The target is the GIY-YIG domain of the structure-specific endonuclease subunit SLX1 homolog from Drosophila sechellia. The site combines a largely hydrophobic face, formed by helices and strands, with an exposed strand edge. The binder is a 66-residue miniprotein with two helices and a strand.

Target sequence: HFYGVYLLCSQSLDPRYRGKCYVGFTVNPKRRIRQHNLGCDFGGARKTSRKGPWLMVMIVHGFPNNTVALQFEWAWQQPSLSTRLKM

Starting binder: QSREEEMIRAILILMLAALNTLPGSSAEDIWELAEEIEKEIKRLQAEAGVSGIVLHVFRPDEEEQQ

Predicted structure:
């Protein structure tokens, strides 16, 4: 089954939002990008609402189960990831 | 297990680097960076014989963008 951790990049013309990134998890990337671009009232996330349009730049998949995928998502979202990866 | 952990760590390092450069980058810079990451991941998978974890880049239809 598909377990994907993805990166979105905002294509907003607003300098506050242009280039902002969002990391998420999905089992259906096509549906998920639509949800983000429709906004939180239509299944998107609060953090991506009104900051679009969003492009899904890349996705990592092929995880053996959803637990590993969620652990990857968590690690990717952490501000201190670079310090952990220096080990 | 060890090879998978190394692959996951390599992917995380590359994607963290992309995340650190994206806030000031153009859309084309983002796709170029993602493409470089994809090539590096494919190279590592081929060398190590690891095929479970895949990076996929969602490029806009470049041939029609002009």
């Amino acid at each position: 089954h598909f377990y994907g951790v993805y990166l979105l990049c905002s294509q907003s013309l607003d300098p506050r939002y242009r280039g902002k990134c969002y990391v998420g998890f999905t089992v259906n990337p096509k549906r998920r990008i639509r949800q983000h671009n429709l906004g939180c009232d239509f299944g998107g996330a609060r953090k991506t609402s009104r900051k679009g349009p969003w492009l899904m730049v890349m996705i990592v998949h092929g995880f053996p189960n959803n637990t590993v995928a969620l652990q990857f998502e968590w690690a990717w979202q952490q501000p201190s990831l670079s310090t952990r990866l220096k080990m | 297990q060890s090879r998978e952990e190394e692959m996951i760590r390599a992917i995380l390092i590359l994607m963290l680097a992309a995340l650190n450069t994206l806030p000031g980058s153009s859309a084309e810079d983002i796709w170029e960076l993602a493409e470089e990451i994809e090539k590096e991941i494919k190279r590592l998978q081929a060398e190590a014989g690891v095929s479970g974890i895949v990076l996929h880049v969602f490029r806009p239809d470049e041939e029609e963008q002009q």

All structures and binding effects here are computed, not measured. Each trial changes the incumbent, the best design so far, and is compared with it.

## Trial 1: The strand

What follows from binder replacements V54→I, V57→T and F58→V? V54 pairs its backbone with target H61, and binder V57 grazes the target. F58 lies against target M56 through I59, hydrogen-bonding to the backbone of target V57.

Result: The design ranks lower, and the start remains the incumbent. No reliable pose emerges. Losing the broad aromatic ring may matter, but the replacements cannot be separated.

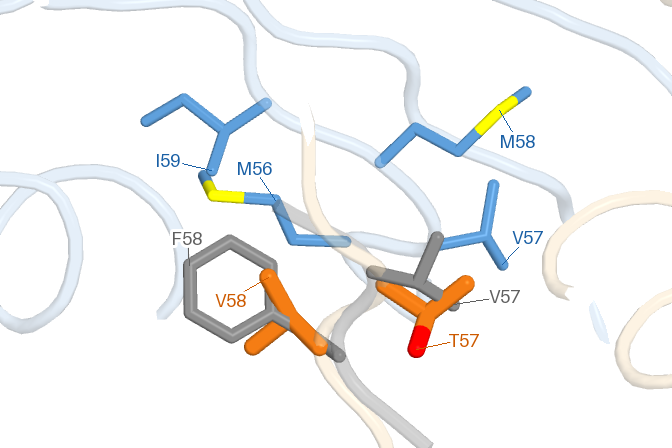
Binder F58→V and V57→T beside target M56 through I59, with old side chains gray, new ones orange and target residues blue. These views use one predicted model apiece and draw its polar contacts as dashes; the text goes by what most predictions agree on, which may be fewer bonds.

## Trial 2: The tail

Binder E64, in the tail, has no stable target contact. What does E64→I do?

Result: Predicted affinity rises, and this design becomes the incumbent. I64 rests on target P29 and K30, while binder Q65 gains contact with target L55 and a hydrogen bond to the M56 backbone. A nonpolar side chain probably anchors the tail against the proline ring and lysine's hydrocarbon stem.

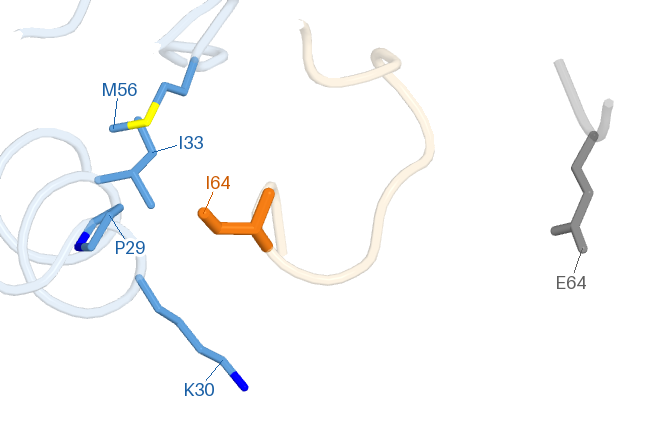
Binder E64→I near target P29, K30, I33 and M56, with the old binder overlaid on the new pose.

## Trial 3: Positions 1, 52 and 56

How do Q1→M, G52→N and H56→Q fare together? Binder Q1 has no lasting contact, G52 brushes target H61 and G62, and H56 pairs its backbone with target I59.

Result: The design is a poorer predicted binder. Q56 keeps the pairing and adds packing and a hydrogen bond with target H61, while the other positions are much as before. These contacts do not explain the decline.

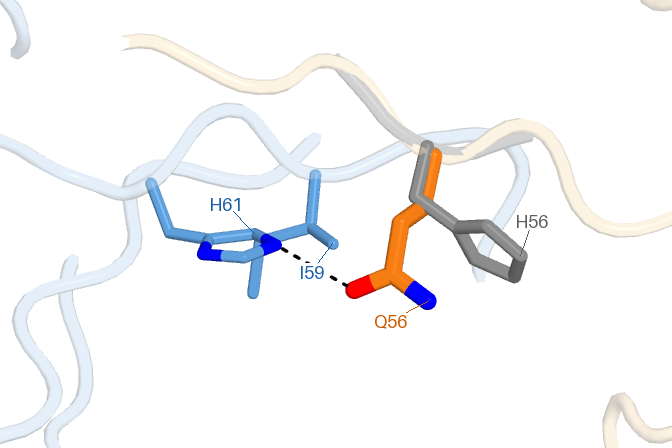
Binder H56→Q beside target I59 and H61.

## Trial 4: First helix and strand

What if H56→Q comes with A10→R and I13→L? Binder H56 pairs with target I59, A10 has no steady partner, and I13 touches target L85.

Result: Predicted affinity falls. Q56 again bonds to target H61, but R10 finds no partner and L13 only grazes target K86. Binder I11 loses target V60, and Q65 loses its hold, which may outweigh the new bond.

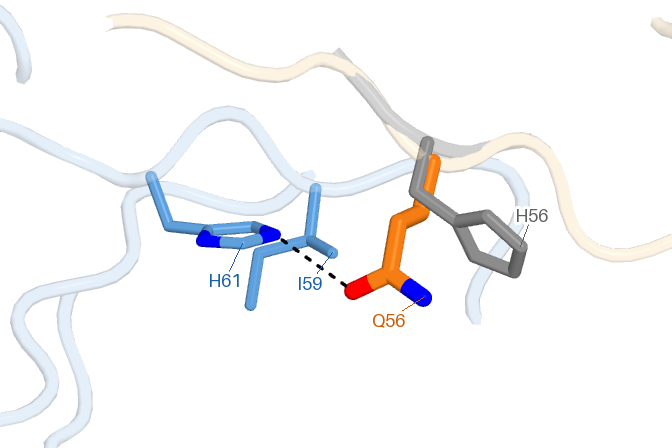
Binder H56→Q with target I59 and H61.

## Trial 5: A loop glycine

Binder G52 lightly touches target H61 and G62. What does G52→N do alone?

Result: It is predicted to be harmful. Local contacts hold steady, but binder Q65 releases target L55 and M56 while I64 reaches target I33 and M56. Glycine's flexibility may suit this loop, and its loss could also account for trial 3.

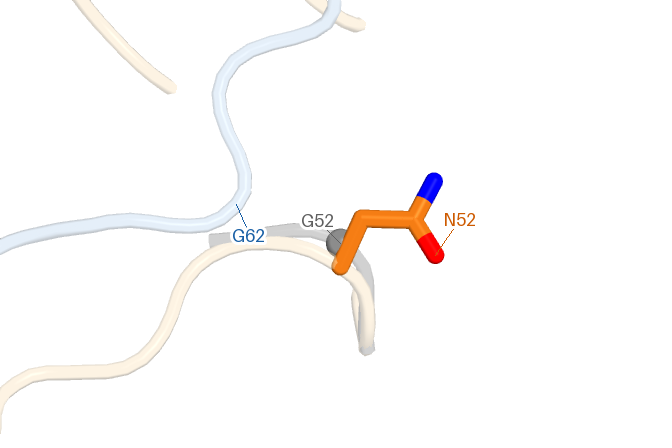
Binder G52→N near target G62.

## Trial 6: The start of the strand

Binder V54 packs against target H61 and pairs with its backbone. How does V54→T compare?

Result: The replacement is predicted to be harmless, and the incumbent stays. T54 keeps both interactions, probably because threonine shares valine's branched, strand-friendly shape.

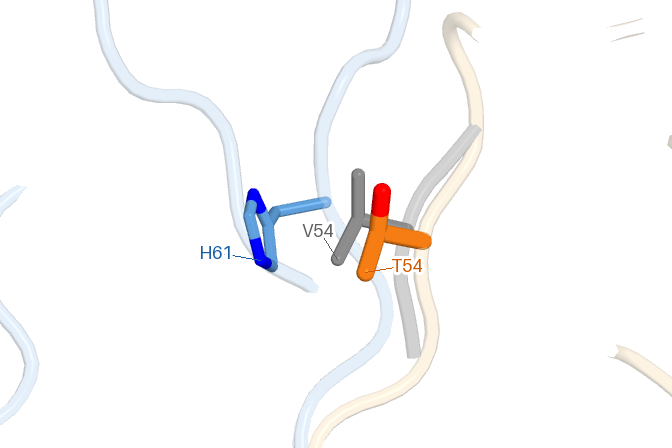
Binder V54→T beside target H61.

## Trial 7: Helix, strand and tail

What comes of A34→L, F58→H and I64→F? Binder A34 touches target M58, F58 covers target M56 through I59, and I64 meets target P29 and K30.

Result: The design is far less likely to bind, by the model, and cannot be placed with confidence. Crowding at 34 or 64 and a more polar ring at 58 are all plausible causes.

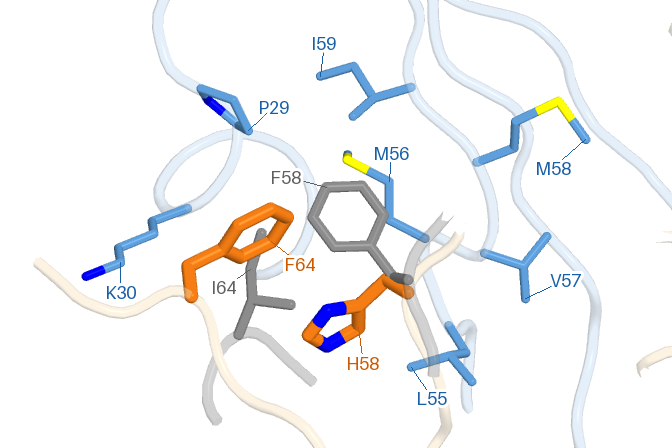
Binder F58→H and I64→F with target P29, K30 and L55 through I59.

## Trial 8: Positions 8, 52 and 64

Binder I8 contacts target F72, G52 skims target H61 and G62, and I64 sits on target P29 and K30. What happens with I8→K, G52→H and I64→T?

Result: Predicted affinity falls sharply. The binder shifts, neither K8 nor T64 holds a contact, and binder L12 loses target F72. Polar side chains likely serve these nonpolar patches poorly, though losing the glycine may contribute.

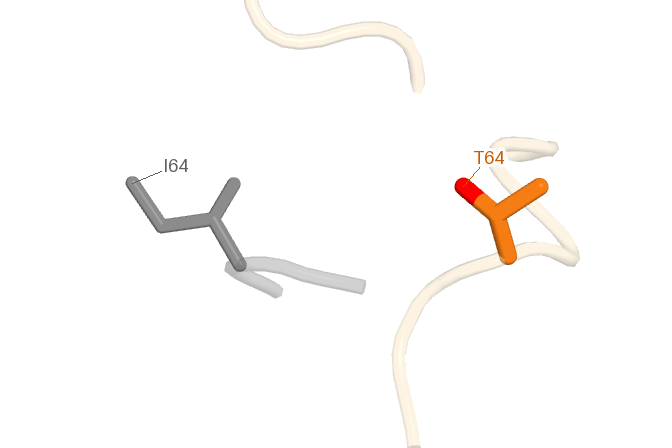
Binder I64→T, with the old binder overlaid on the new pose and no target residue near enough to draw.

## Trial 9: Positions 30, 53 and 55

What is the effect of I30→W, I53→M and L55→Q? Binder I30 touches target C9 and V57, I53 touches target F63, and binder L55 touches target V60.

Result: The design ranks far lower and has no dependable pose. Tryptophan may be too bulky, or glutamine too polar, for this hydrophobic face.

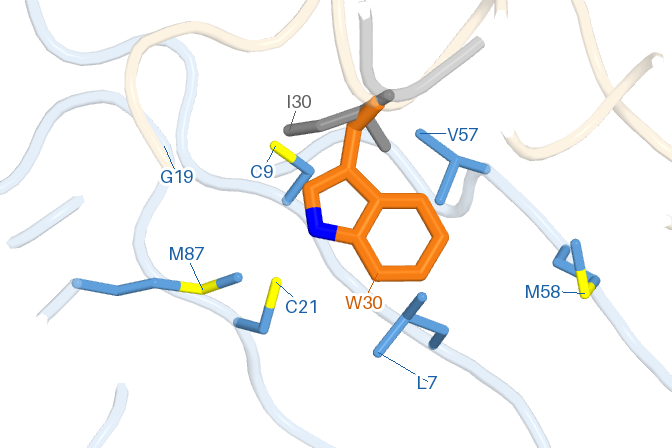
Binder I30→W among target L7, C9, C21, V57 and M58.

## Trial 10: Along the first helix

Binder R9 and I13 both lean on target L85, while N20 has no steady contact. What do R9→I, I13→L and N20→P bring?

Result: Predicted affinity rises greatly, making this the incumbent. In a shifted pose, I9 meets target F72, L13 meets F72, A75 and W76, and P20 meets W76. Binder L12 and L16 gain contacts as I8 and I11 give up target F72.

The helix seems to present a better hydrophobic surface to the target's aromatic rings. No single replacement can take the credit, and I13→L was also part of the decline in trial 4.

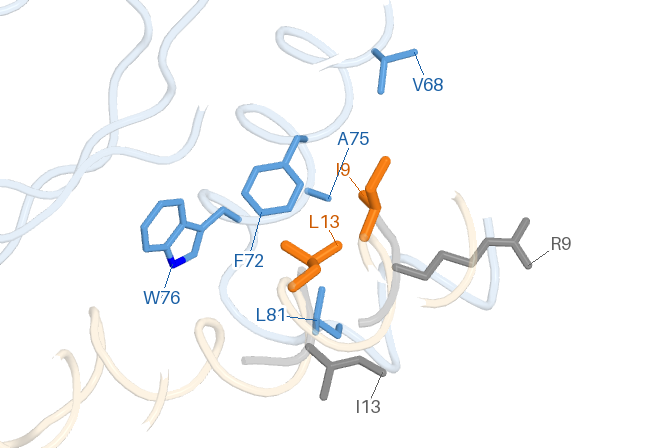
Binder I13→L and R9→I near target F72, A75 and W76, with the old binder overlaid on the new pose.

## Trial 11: Before the strand

Binder I53 rests against target F63. Does I53→L make a difference?

Result: The rank is essentially unchanged, so the incumbent remains. L53 keeps target F63 and adds V60, while binder P20 loses target W76. Either aliphatic shape appears to fit.

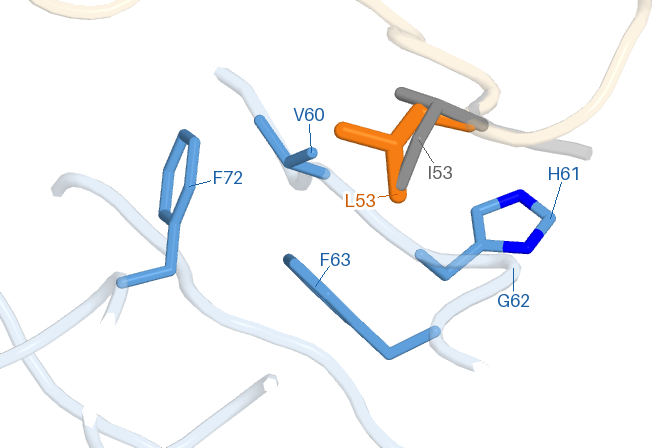
Binder I53→L beside target V60 and F63.

## Trial 12: A loop valine

Binder V50 makes no consistent target contact. What about V50→A?

Result: Predicted affinity holds level, and the replacement is not kept. A50 also has no partner, so trimming this side chain presumably costs the interface little.

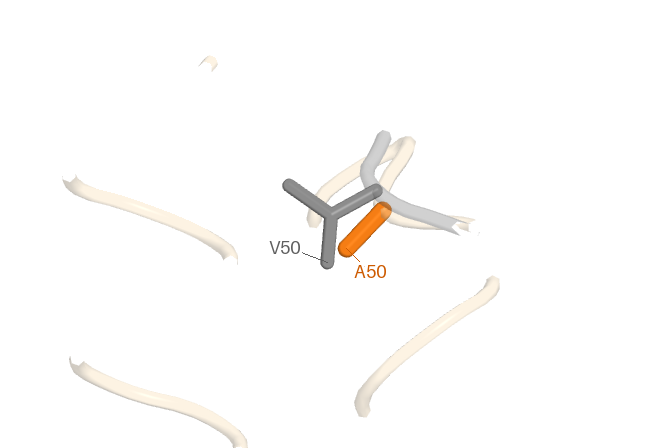
Binder V50→A, with no target residue near enough to draw.

## Trial 13: Aromatic replacements

How do Q1→Y, W31→Y and Q65→F fare? Binder Q1 touches target P64, and W31 spans target C9, L55 and V57. Q65 touches target L55 and bonds to the M56 backbone.

Result: This is a much poorer predicted binder. Y1 adds a hydrogen bond to the backbone of target G62, but Y31 no longer reaches target C9. F65 packs against target L55 and M56 without the hydrogen bond. The smaller ring at 31 and the lost bond are both possible causes.

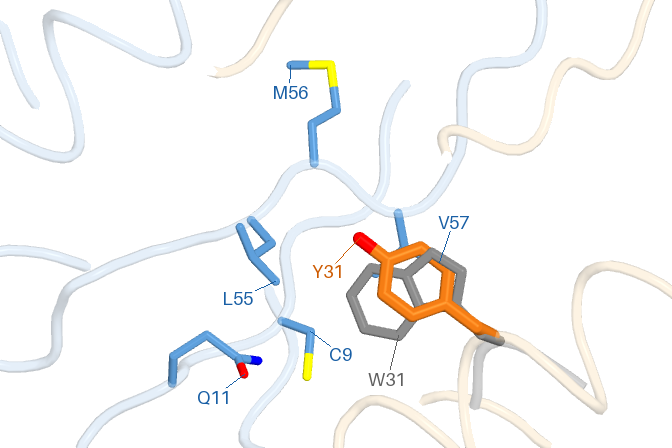
Binder W31→Y beside target C9, L55 and V57.

## Trial 14: Both helices

What follows from L14→D, L16→N and W31→F? Binder L14 has no regular partner, L16 lies against target M58, F72 and W76, and W31 covers target C9, L55 and V57.

Result: The design is less likely to bind, by the model. The pose moves, leaving N16 hydrogen-bonded to target A75 and R84, and D14 and F31 without steady contacts. The new bonds probably cannot make up for the lost hydrophobic packing.

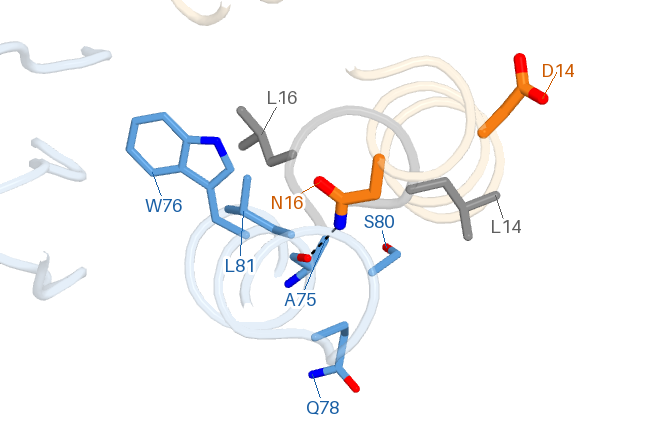
Binder L16→N and L14→D near target A75, W76 and L81, with the old binder overlaid on the new pose.

## Trial 15: Positions 1, 21 and 56

Binder Q1 touches target P64, T21 has no stable contact, and H56 pairs with target I59. What do Q1→M, T21→K and H56→Q do?

Result: The design ranks higher and becomes the incumbent. M1 and Q56 keep their predecessors' contacts, and K21 reaches target S82. Binder P20 gains target L7, and P60 gains target L55.

Lysine's reach may help, but it is not tested alone. The other replacements both appeared in trial 3, so their company and background seem to matter.

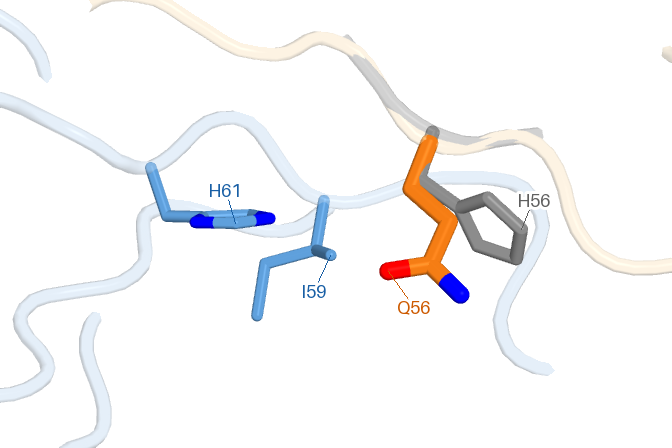
Binder H56→Q next to target I59 and H61.

## Trial 16: First helix and loop

Binder A10 and L14 lack steady contacts, and I53 touches target F63. What comes of A10→R, L14→E and I53→L?

Result: The design ranks about level, and the incumbent stands. R10 touches target L85 and M87 and bonds to the L85 backbone, L53 adds target V60, and E14 stays free. Contacts at the target chain's end, which may be mobile, seem to add little.

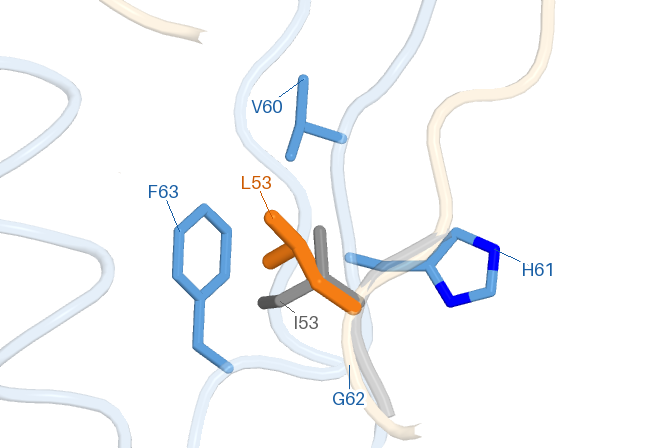
Binder I53→L near target V60 and F63.

## Trial 17: Positions 9, 24 and 58

What happens with I9→E, G24→H and F58→I? Binder I9 sits on target F72, G24 grazes target R18 and G19, and F58 lies along target M56 through I59.

Result: Predicted affinity drops. I58 keeps the strand contacts, H24 meets target G19 and K20, and E9 forms a salt bridge with target R84. The pose shifts, however, and binder L12 and L13 lose target V60 and F72, respectively. Disturbed helix packing is a likely cost.

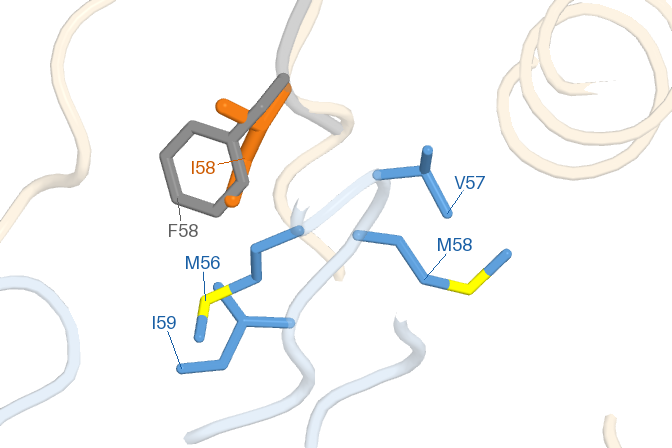
Binder F58→I beside target M56 through I59.

## Trial 18: Positions 16, 56 and 63

Binder L16 nestles against target M58, F72 and W76, Q56 pairs with target I59, and E63 just touches target K30. How do L16→K, Q56→M and E63→I fare?

Result: The design ranks far lower. M56 keeps the pairing and I63 finds target L55 and M56, but the binder shifts and K16 touches target L85 instead of its hydrophobic patch. Binder I9 and L12 lose target F72 and V60, respectively. As in trial 14, a polar residue at 16 seems ill suited, though neither trial isolates it.

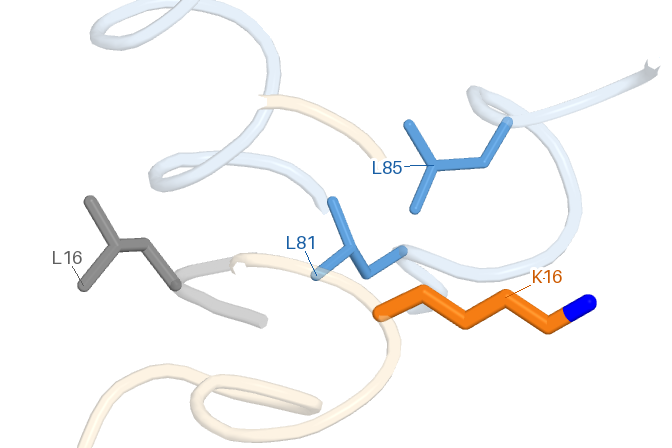
Binder L16→K near target L81 and L85, with the old binder overlaid on the new pose.

## What the target wants

The best design comes from trial 15 and carries Q1→M, R9→I, I13→L, N20→P, T21→K, H56→Q and E64→I. It is a far better predicted binder than the start, with a confidently modelled interface.

Final binder: MSREEEMIIAILLLMLAALPKLPGSSAEDIWELAEEIEKEIKRLQAEAGVSGIVLQVFRPDEEIQQ

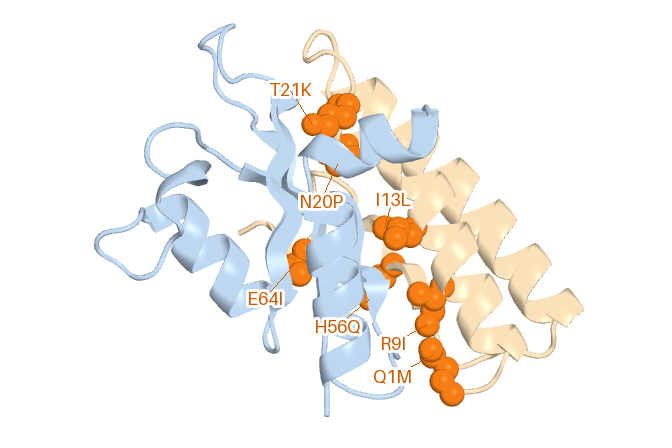
The final complex, with the target pale blue, the binder pale orange and side chains that differ from the start as orange spheres.

The predictions favor nonpolar side chains at binder positions 9, 12, 13, 16, 19 and 20, covering target L7, M58, V60, F72 and W76. On the second helix, they favor keeping I30 and the large ring of W31 against the target's strands.

The binder strand pairs with target V57, I59 and H61 through backbone hydrogen bonds, with F58 spread across the neighboring side chains. Binder position 54 accepts valine or threonine, and 53 accepts isoleucine or leucine. In the tail, the predictions favor isoleucine at 64, against target P29 and K30, and a glutamine at 65 that can bond to the target M56 backbone.

They argue against replacing binder G52 with asparagine and, on evidence from combined replacements, against polar residues at 9, 16 or 64 and smaller side chains at 31 or 58. Extra hydrogen bonds or salt bridges do not appear to repay the loss of hydrophobic packing.